Q: What surface of the target does the binder cover?

A: A mostly helical face of a B12-binding domain-containing protein from Robinsoniella, with a hydrophobic middle and charged edges. All structures and binding effects here are computed, not measured.

Q: The target sequence is: MMIMTLNEQFVKAIEDLDEDKALELTDQLMQNGVNWMVILDLLQTGVKLVGNRYEEGEYFIADLIMSGIIFRSVIEHYGVIVPGILDISLSSDTPCMVMGTVEGDVHDIGKDIFISLLAAQGIRVIDLGTDTSPKVFADSIRTYAPKVVGMSGIMNFAVSSMKRTIDLICQEGLRDQIKIIVGGCCITAEMAENIGADAYSGDLLDGSALCKKWIFETEAD

The starting binder, a helical minibinder, is: MSKKLTKKEKRLKASNEIKKVFEKYKDSDDREAEAKEIAKILKEYSPKNSDEYYYSLAEFIVSLYNQELPVSEKMEKIFDFLLKQLLS

Backbone model:
Amino acid sequence: MMIMTLNEQFVKAIEDLDEDKALELTDQLMQNGVNWMVILDLLQTGVKLVGNRYEEGEYFIADLIMSGIIFRSVIEHYGVIVPGILDISLSSDTPCMVMGTVEGDVHDIGKDIFISLLAAQGIRVIDLGTDTSPKVFADSIRTYAPKVVGMSGIMNFAVSSMKRTIDLICQEGLRDQIKIIVGGCCITAEMAENIGADAYSGDLLDGSALCKKWIFETEAD
Amino acid sequence: MSKKLTKKEKRLKASNEIKKVFEKYKDSDDREAEAKEIAKILKEYSPKNSDEYYYSLAEFIVSLYNQELPVSEKMEKIFDFLLKQLLS
Repeated sequence: MMIMTLNEQFVKAIEDLDEDKALELTDQLMQNGVNWMVILDLLQTGVKLVGNRYEEGEYFIADLIMSGIIFRSVIEHYGVIVPGILDISLSSDTPCMVMGTVEGDVHDIGKDIFISLLAAQGIRVIDLGTDTSPKVFADSIRTYAPKVVGMSGIMNFAVSSMKRTIDLICQEGLRDQIKIIVGGCCITAEMAENIGADAYSGDLLDGSALCKKWIFETEAD
Repeated sequence: MSKKLTKKEKRLKASNEIKKVFEKYKDSDDREAEAKEIAKILKEYSPKNSDEYYYSLAEFIVSLYNQELPVSEKMEKIFDFLLKQLLS
């Protein structure tokens, strides 16, 4: 008789594309005090196993899509609504990033998912929350000395809020010590350049990869 | 007393139906008709979203199916497509 841990049952539920069981087991893992970052790692492990079955011919392209849908369902239902779970206590030697949704914008789901992707890559992220003023961004740069600052916004006015934030960072002499990435459905590469950001993120995966590059690749600068 | 399909059985049915659509259109250039048939299957499987959503997802699936990419790159494109909507 084999007894499977909750962790093993969760990974198998993802591998088997059983969304209902995956959501049920997410609840059980969280109730047992399992760290959300462990749950996210298990989720990614299960998705990798779906990819293996696809390569072996057992699964088809629709099954790959379903694994992405299940991943999103777990993130939407549990990962983005648990306060403080994305405050990842990494070692003091781990690079730091500061992230927030700009002033006047209260949307946090995309920001929270981006933070989760960064944390899965070993990046310590300080989440400033939503409706974050330029002063709070500047104060956080002084406090945490991050390598990267991320700004999120999805409303049409978000670009002007990002510009005011970058302007304050410059005025306070903090600009040259950081890289700034901006993201959201209303941002273009041209807008990001015009407001003084170092990059814009057109999608979460490309954006997280760029942040990883900035943080982990040692600069001679 | 008829048996009701489990969620696993519904998923496998939808996956198999999509596979049949790809086989039906393997020698055709009519990607619009192919995407429309797949969108109908997706809507029947999970009827909680708009017709526009299912057509967009079906177009994405058709495009991805026809690309010769490693599974890791296909997964990256899938996650990008599905998670990008959470920023809107």

The first trial is K7->Y/L87->D. In helix 1, K7 forms a salt bridge with target D20; L87 has no steady partner. Is the variant predicted to bind more tightly?

A: No, more weakly. Y7 rests against target D18, D87 finds nothing, and the binder shifts. Losing the charge pair may contribute.

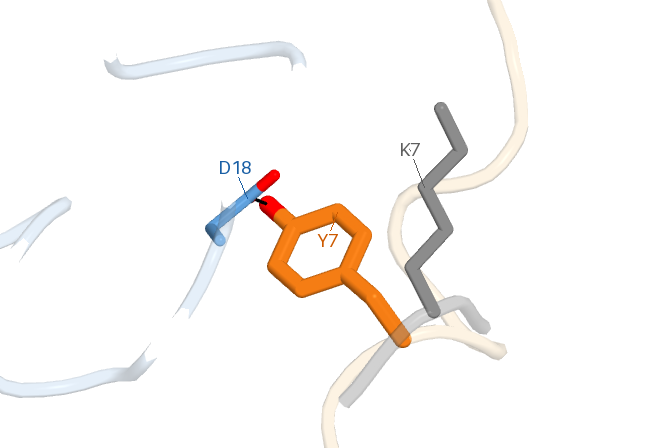
K7->Y beside target D18, with the old side chain gray, the new one orange and target residues blue. These views use one predicted model apiece and draw its polar contacts as dashes; the text goes by what most predictions agree on, which may be fewer bonds.

Q: In helix 4, M75 touches target L64, F79 target V47, G68 and F71, and L83 target I113. Is predicted binding preserved, improved or reduced by M75->V/F79->I/L83->I?

A: Improved, so this becomes the parent, the design that further substitutions build on. V75 meets target V47 and L64, I79 keeps target F71, and I83 reaches target F71, R72 and I75. Compact branched side chains may seat the helix better.

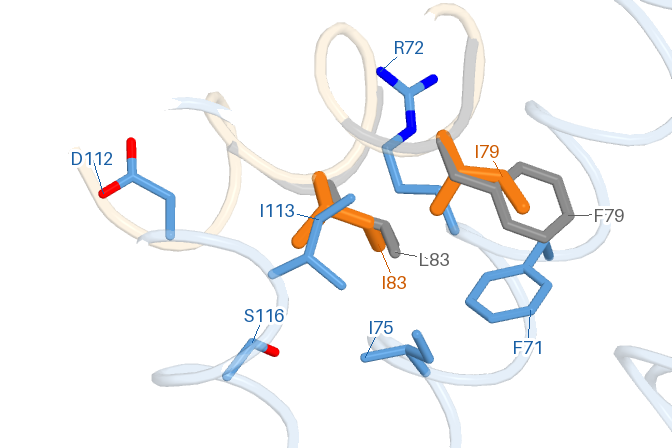
F79->I/L83->I with target F71, R72, I75 and I113.

Q: L57 in helix 3 grazes target I65 and I69, while L82 in helix 4 lies against target G68, I69 and R72. Does L57->Q/L82->K help or hurt the prediction?

A: It hurts greatly, leaving no reliable binding pose. Lysine may be repelled by target R72, though the glutamine could also matter.

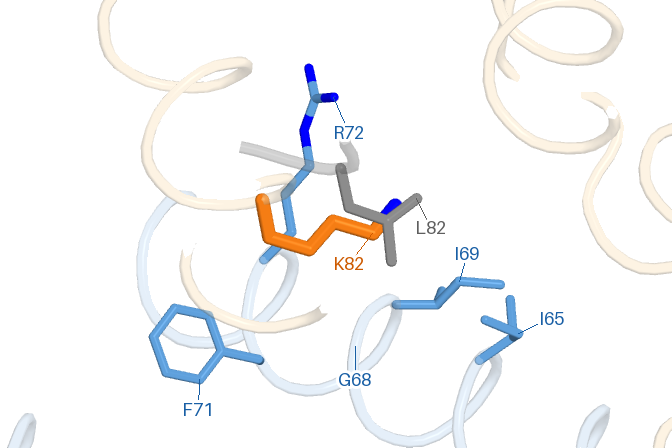
L82->K with target G68, I69 and R72.

Q: Does D80->E/L82->N bind more tightly in the model? It replaces that same leucine and an aspartate with no steady contact.

A: Yes, and it becomes the parent. The binder shifts, and N82 hydrogen-bonds to the backbone of target G68 while touching target R72. E80 sits near a like charge, target D108, so the short amide is the likelier benefit, though it is not tested alone.

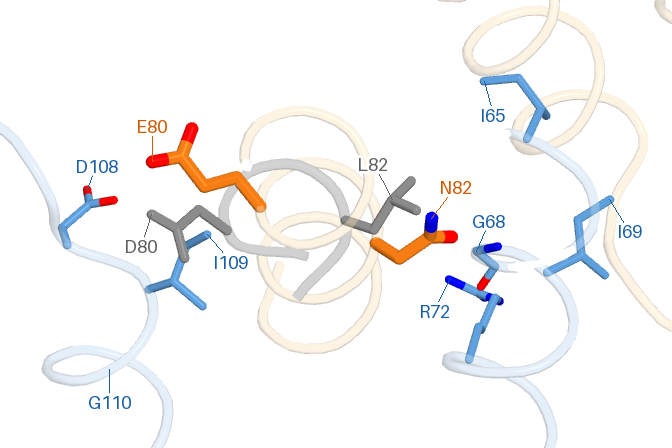
D80->E/L82->N with target G68, R72 and D108.

Q: Is predicted binding preserved, improved or reduced by E80->Q/L86->K? Both are in helix 4, with E80 near target D108 and L86 against target R72, I75 and E76.

A: Sharply reduced. Q80 has no steady partner, K86 touches only target L86, and the shifted binder loses K74's hydrogen bond to target Y54. A positive charge near target R72 may be the trouble.

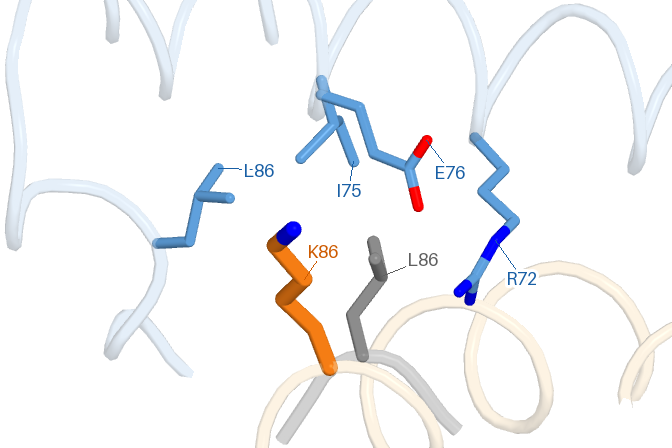
L86->K with target R72, I75, E76 and L86.

Q: Loop residue K48 brushes target E19, and Y53 in helix 3 leans on target R72. Does K48->D/Y53->F help or hurt predicted binding?

A: It hurts. F53 still meets target R72, but D48 has no steady contact, and a shift pulls F22 and Y65 off target F60. Aspartate plausibly suits this acidic edge poorly.

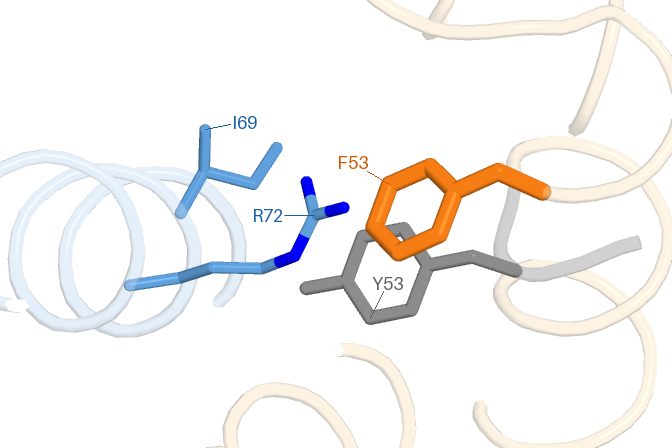
Y53->F with target I69 and R72.

Q: Loop residue N49 hydrogen-bonds to target R72, and binder I61 in helix 3 contacts target I61, A62 and I65. Is N49->F/I61->M predicted to bind more tightly?

A: Yes, and both carry forward. F49 spreads over target R72, S73 and E76, while M61 keeps the same partners. Broader coverage by the ring or a better fit from flexible methionine could be responsible.

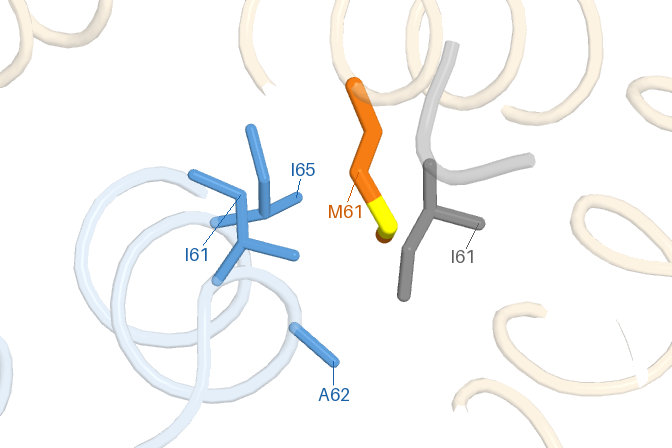
I61->M with target I61, A62 and I65.

Q: In helix 1, R11 touches target L17 and M66 and pairs with target D63, which S15 also hydrogen-bonds. F49 covers target R72, S73 and E76, and L57 meets target I65 and I69. Is predicted binding preserved, improved or reduced by R11->V/S15->Y/F49->T/L57->E?

A: Greatly reduced. V11 and T49 lose contact, Y15 merely rests on target A62 and D63, and the binder shifts, although E57 pairs with target R72. Removing both polar links to target D63 is a likely cost.

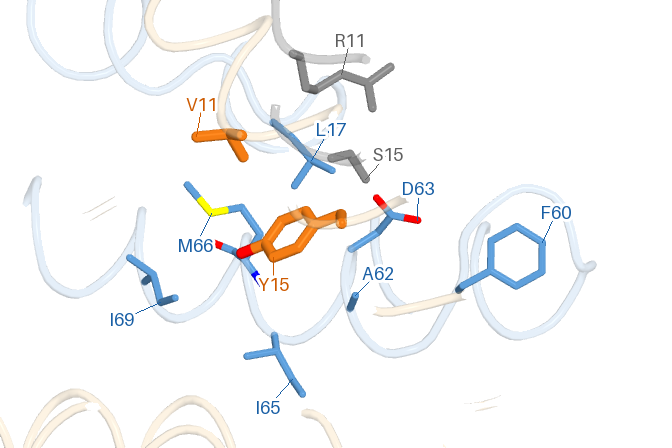
R11->V/S15->Y with target L17, A62, D63 and M66.

Q: In helix 3, binder L64 touches target I61, and Y65 target F60 and I61. K74 hydrogen-bonds to target Y54, and L87 skims target A119. Does L64->M/Y65->F/K74->A/L87->V help or hurt the prediction?

A: It hurts. M64 adds target I65, but F65 keeps only target F60, A74 just grazes target L64, and V87 has no steady partner. The lost hydrogen bond may matter.

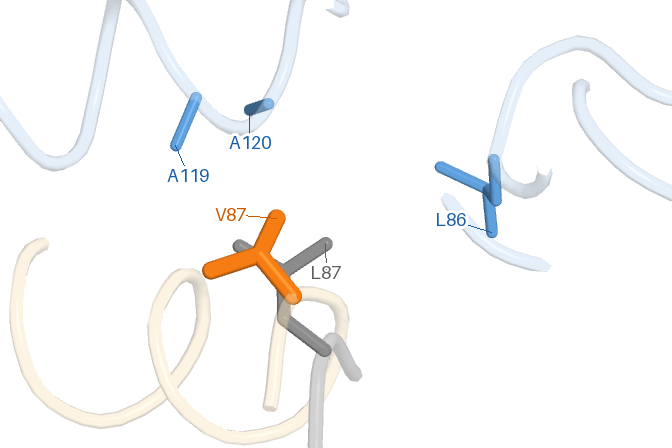
L87->V with target L86, A119 and A120.

Q: S15 bonds to target D63, L42 in helix 2 brushes target M66 and I69, K74 bonds to target Y54, and L86 meets target R72, I75 and E76. Is S15->R/L42->M/K74->D/L86->I expected to bind more tightly?

A: No, far more weakly, and no dependable pose emerges. Arginine may crowd position 15, or aspartate may not reach target Y54, but that is speculation.

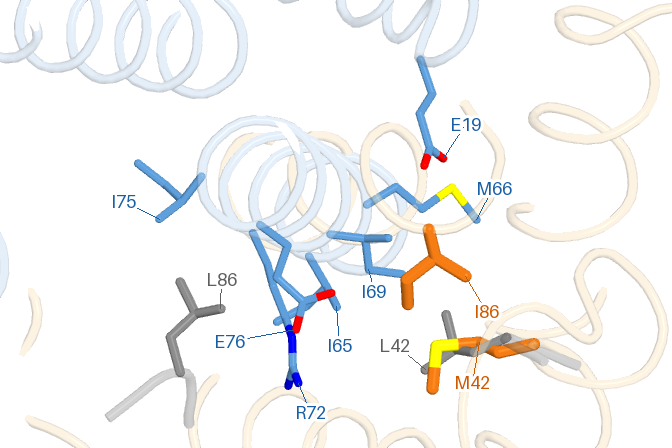
L42->M/L86->I, overlaid on the parent's pose, with target M66, I69, R72 and I75.

Q: L57 and M61 flank target I65, N82 bonds to target G68, and Q85 grazes target R72. Is predicted binding preserved, improved or reduced by L57->F/M61->R/N82->Q/Q85->M?

A: Severely reduced, with no trustworthy placement. Burying arginine in the hydrophobic middle is one suspect; a longer amide missing the target's backbone is another.

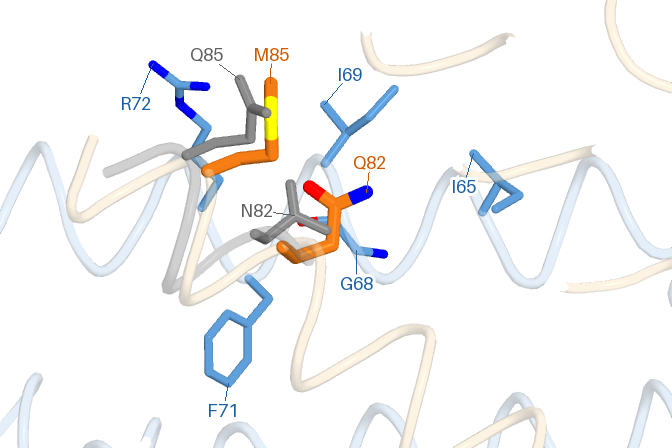
N82->Q/Q85->M, overlaid on the parent's pose, with target G68, I69 and R72.

Q: K7 and K10 have no steady contacts in this parent. Y45 in helix 2 touches target M66, and L86 target R72, I75 and E76. Does K7->S/K10->R/Y45->F/L86->A help or hurt predicted binding?

A: It helps, giving a new parent. S7 hydrogen-bonds to target D18 and the backbone of target E19 and D20, and R10 forms salt bridges with those last two. F45 spans target M66, I69 and I70, while A86 only skims the surface. Helix 1 seems better matched to the acidic edge, and phenylalanine to the nonpolar patch, but they share the credit.

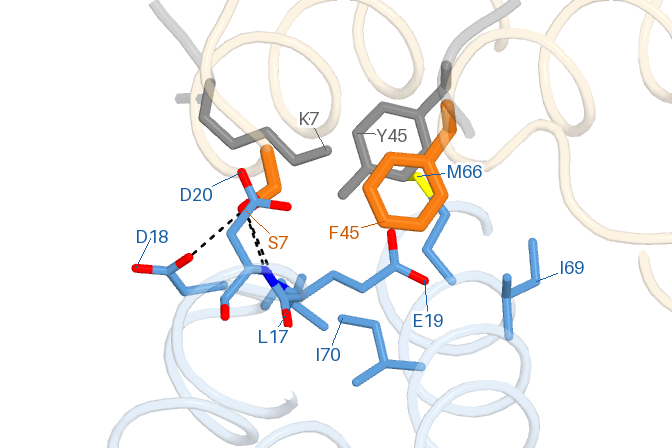
K7->S/Y45->F with target D18, E19, D20, M66, I69 and I70.

Q: S15 bonds to target D63, F49 lies over target R72 and E76, and L57 contacts target I65 and I69. Is S15->N/F49->N/L57->E predicted to bind more tightly?

A: No, it is essentially unchanged, and the parent stays. N15 keeps the bond to target D63 and adds target F60, N49 loses contact, and E57 touches target I69 and pairs with target R72. Gains may offset losses. This suggests that L57->E alone does not explain the earlier drop when it accompanied R11->V.

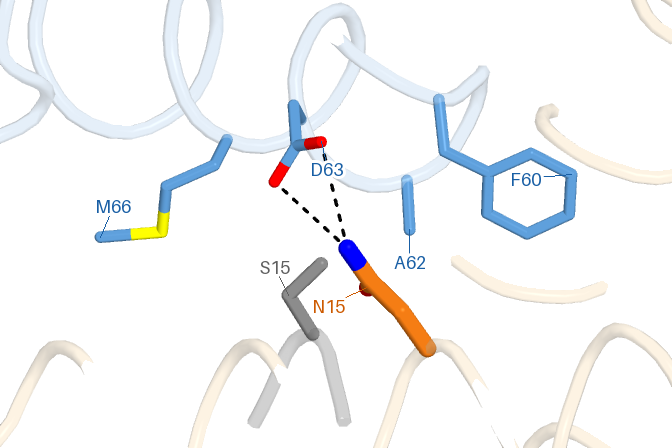
S15->N with target F60, A62, D63 and M66.

Q: Is predicted binding preserved, improved or reduced by F49->M/I78->R? F49 covers target R72 and E76, and I78 in helix 4 sits against target L64 and I65.

A: Reduced. M49 covers similar ground, but R78 leaves its patch and only brushes target C185 and T188. The binder shifts, and V71 loses target G51 and Y54. Charge at this hydrophobic site is the likelier cause.

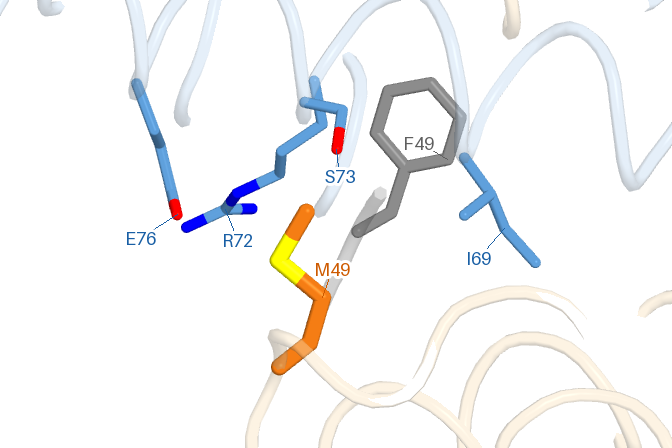
F49->M with target R72, S73 and E76.

Q: F22 in helix 1 contacts target F60 and I61, loop residue S46 hydrogen-bonds to target E19, and K74 to target Y54. Does F22->N/S46->P/K74->F help or hurt the prediction?

A: It hurts badly. N22 loses contact, P46 only grazes target E19 and I69, and F74 rests on target L64. Y65 also leaves target F60. Stripping that ring's aromatic neighbours and losing both hydrogen bonds probably add up.

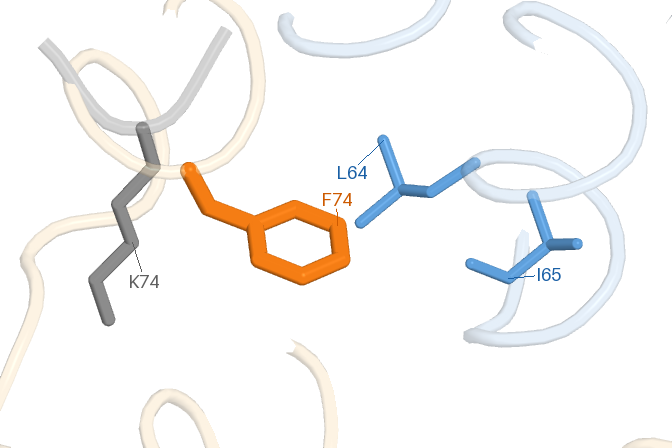
K74->F with target L64 and I65.

Q: Which design is best overall?

A: The one made by K7->S/K10->R/Y45->F/L86->A, which also inherits N49->F, I61->M, M75->V, F79->I, D80->E, L82->N and L83->I. It has a confidently modelled interface and is predicted to bind far better than the start.

Its sequence is: MSKKLTSKERRLKASNEIKKVFEKYKDSDDREAEAKEIAKILKEFSPKFSDEYYYSLAEFMVSLYNQELPVSEKVEKIIEFNIKQALS

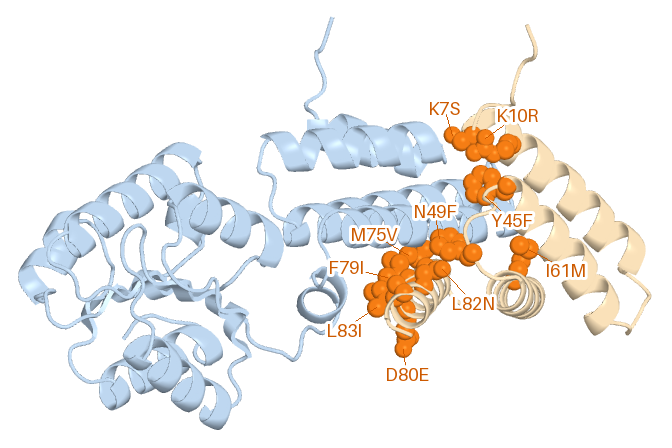
The final complex, with the target pale blue, the binder pale orange and side chains that differ from the start as orange spheres.

Q: What does this target want from a binder?

A: The predictions favor hydrophobic cover for the middle: binder F22 and Y65 on target F60, M61 and I78 around target I65, F45 over target M66 and I69, and compact branched residues at 75, 79 and 83 along target V47 and F71.

At the edges they favor matched polar groups: binder S7 and R10 for target D18 to D20, R11 and a small hydrogen bonder at 15 for target D63, K74 for target Y54, and N82 for the backbone of target G68. Binder positions 49 and 57 appear more tolerant, and alanine suffices at 86.

They disfavor arginine at binder positions 61 and 78, lysine at 82 and 86 near target R72, bulk at 15, and replacing R11, F22 or K74. Every substitution comes in a group, so each preference remains an inference.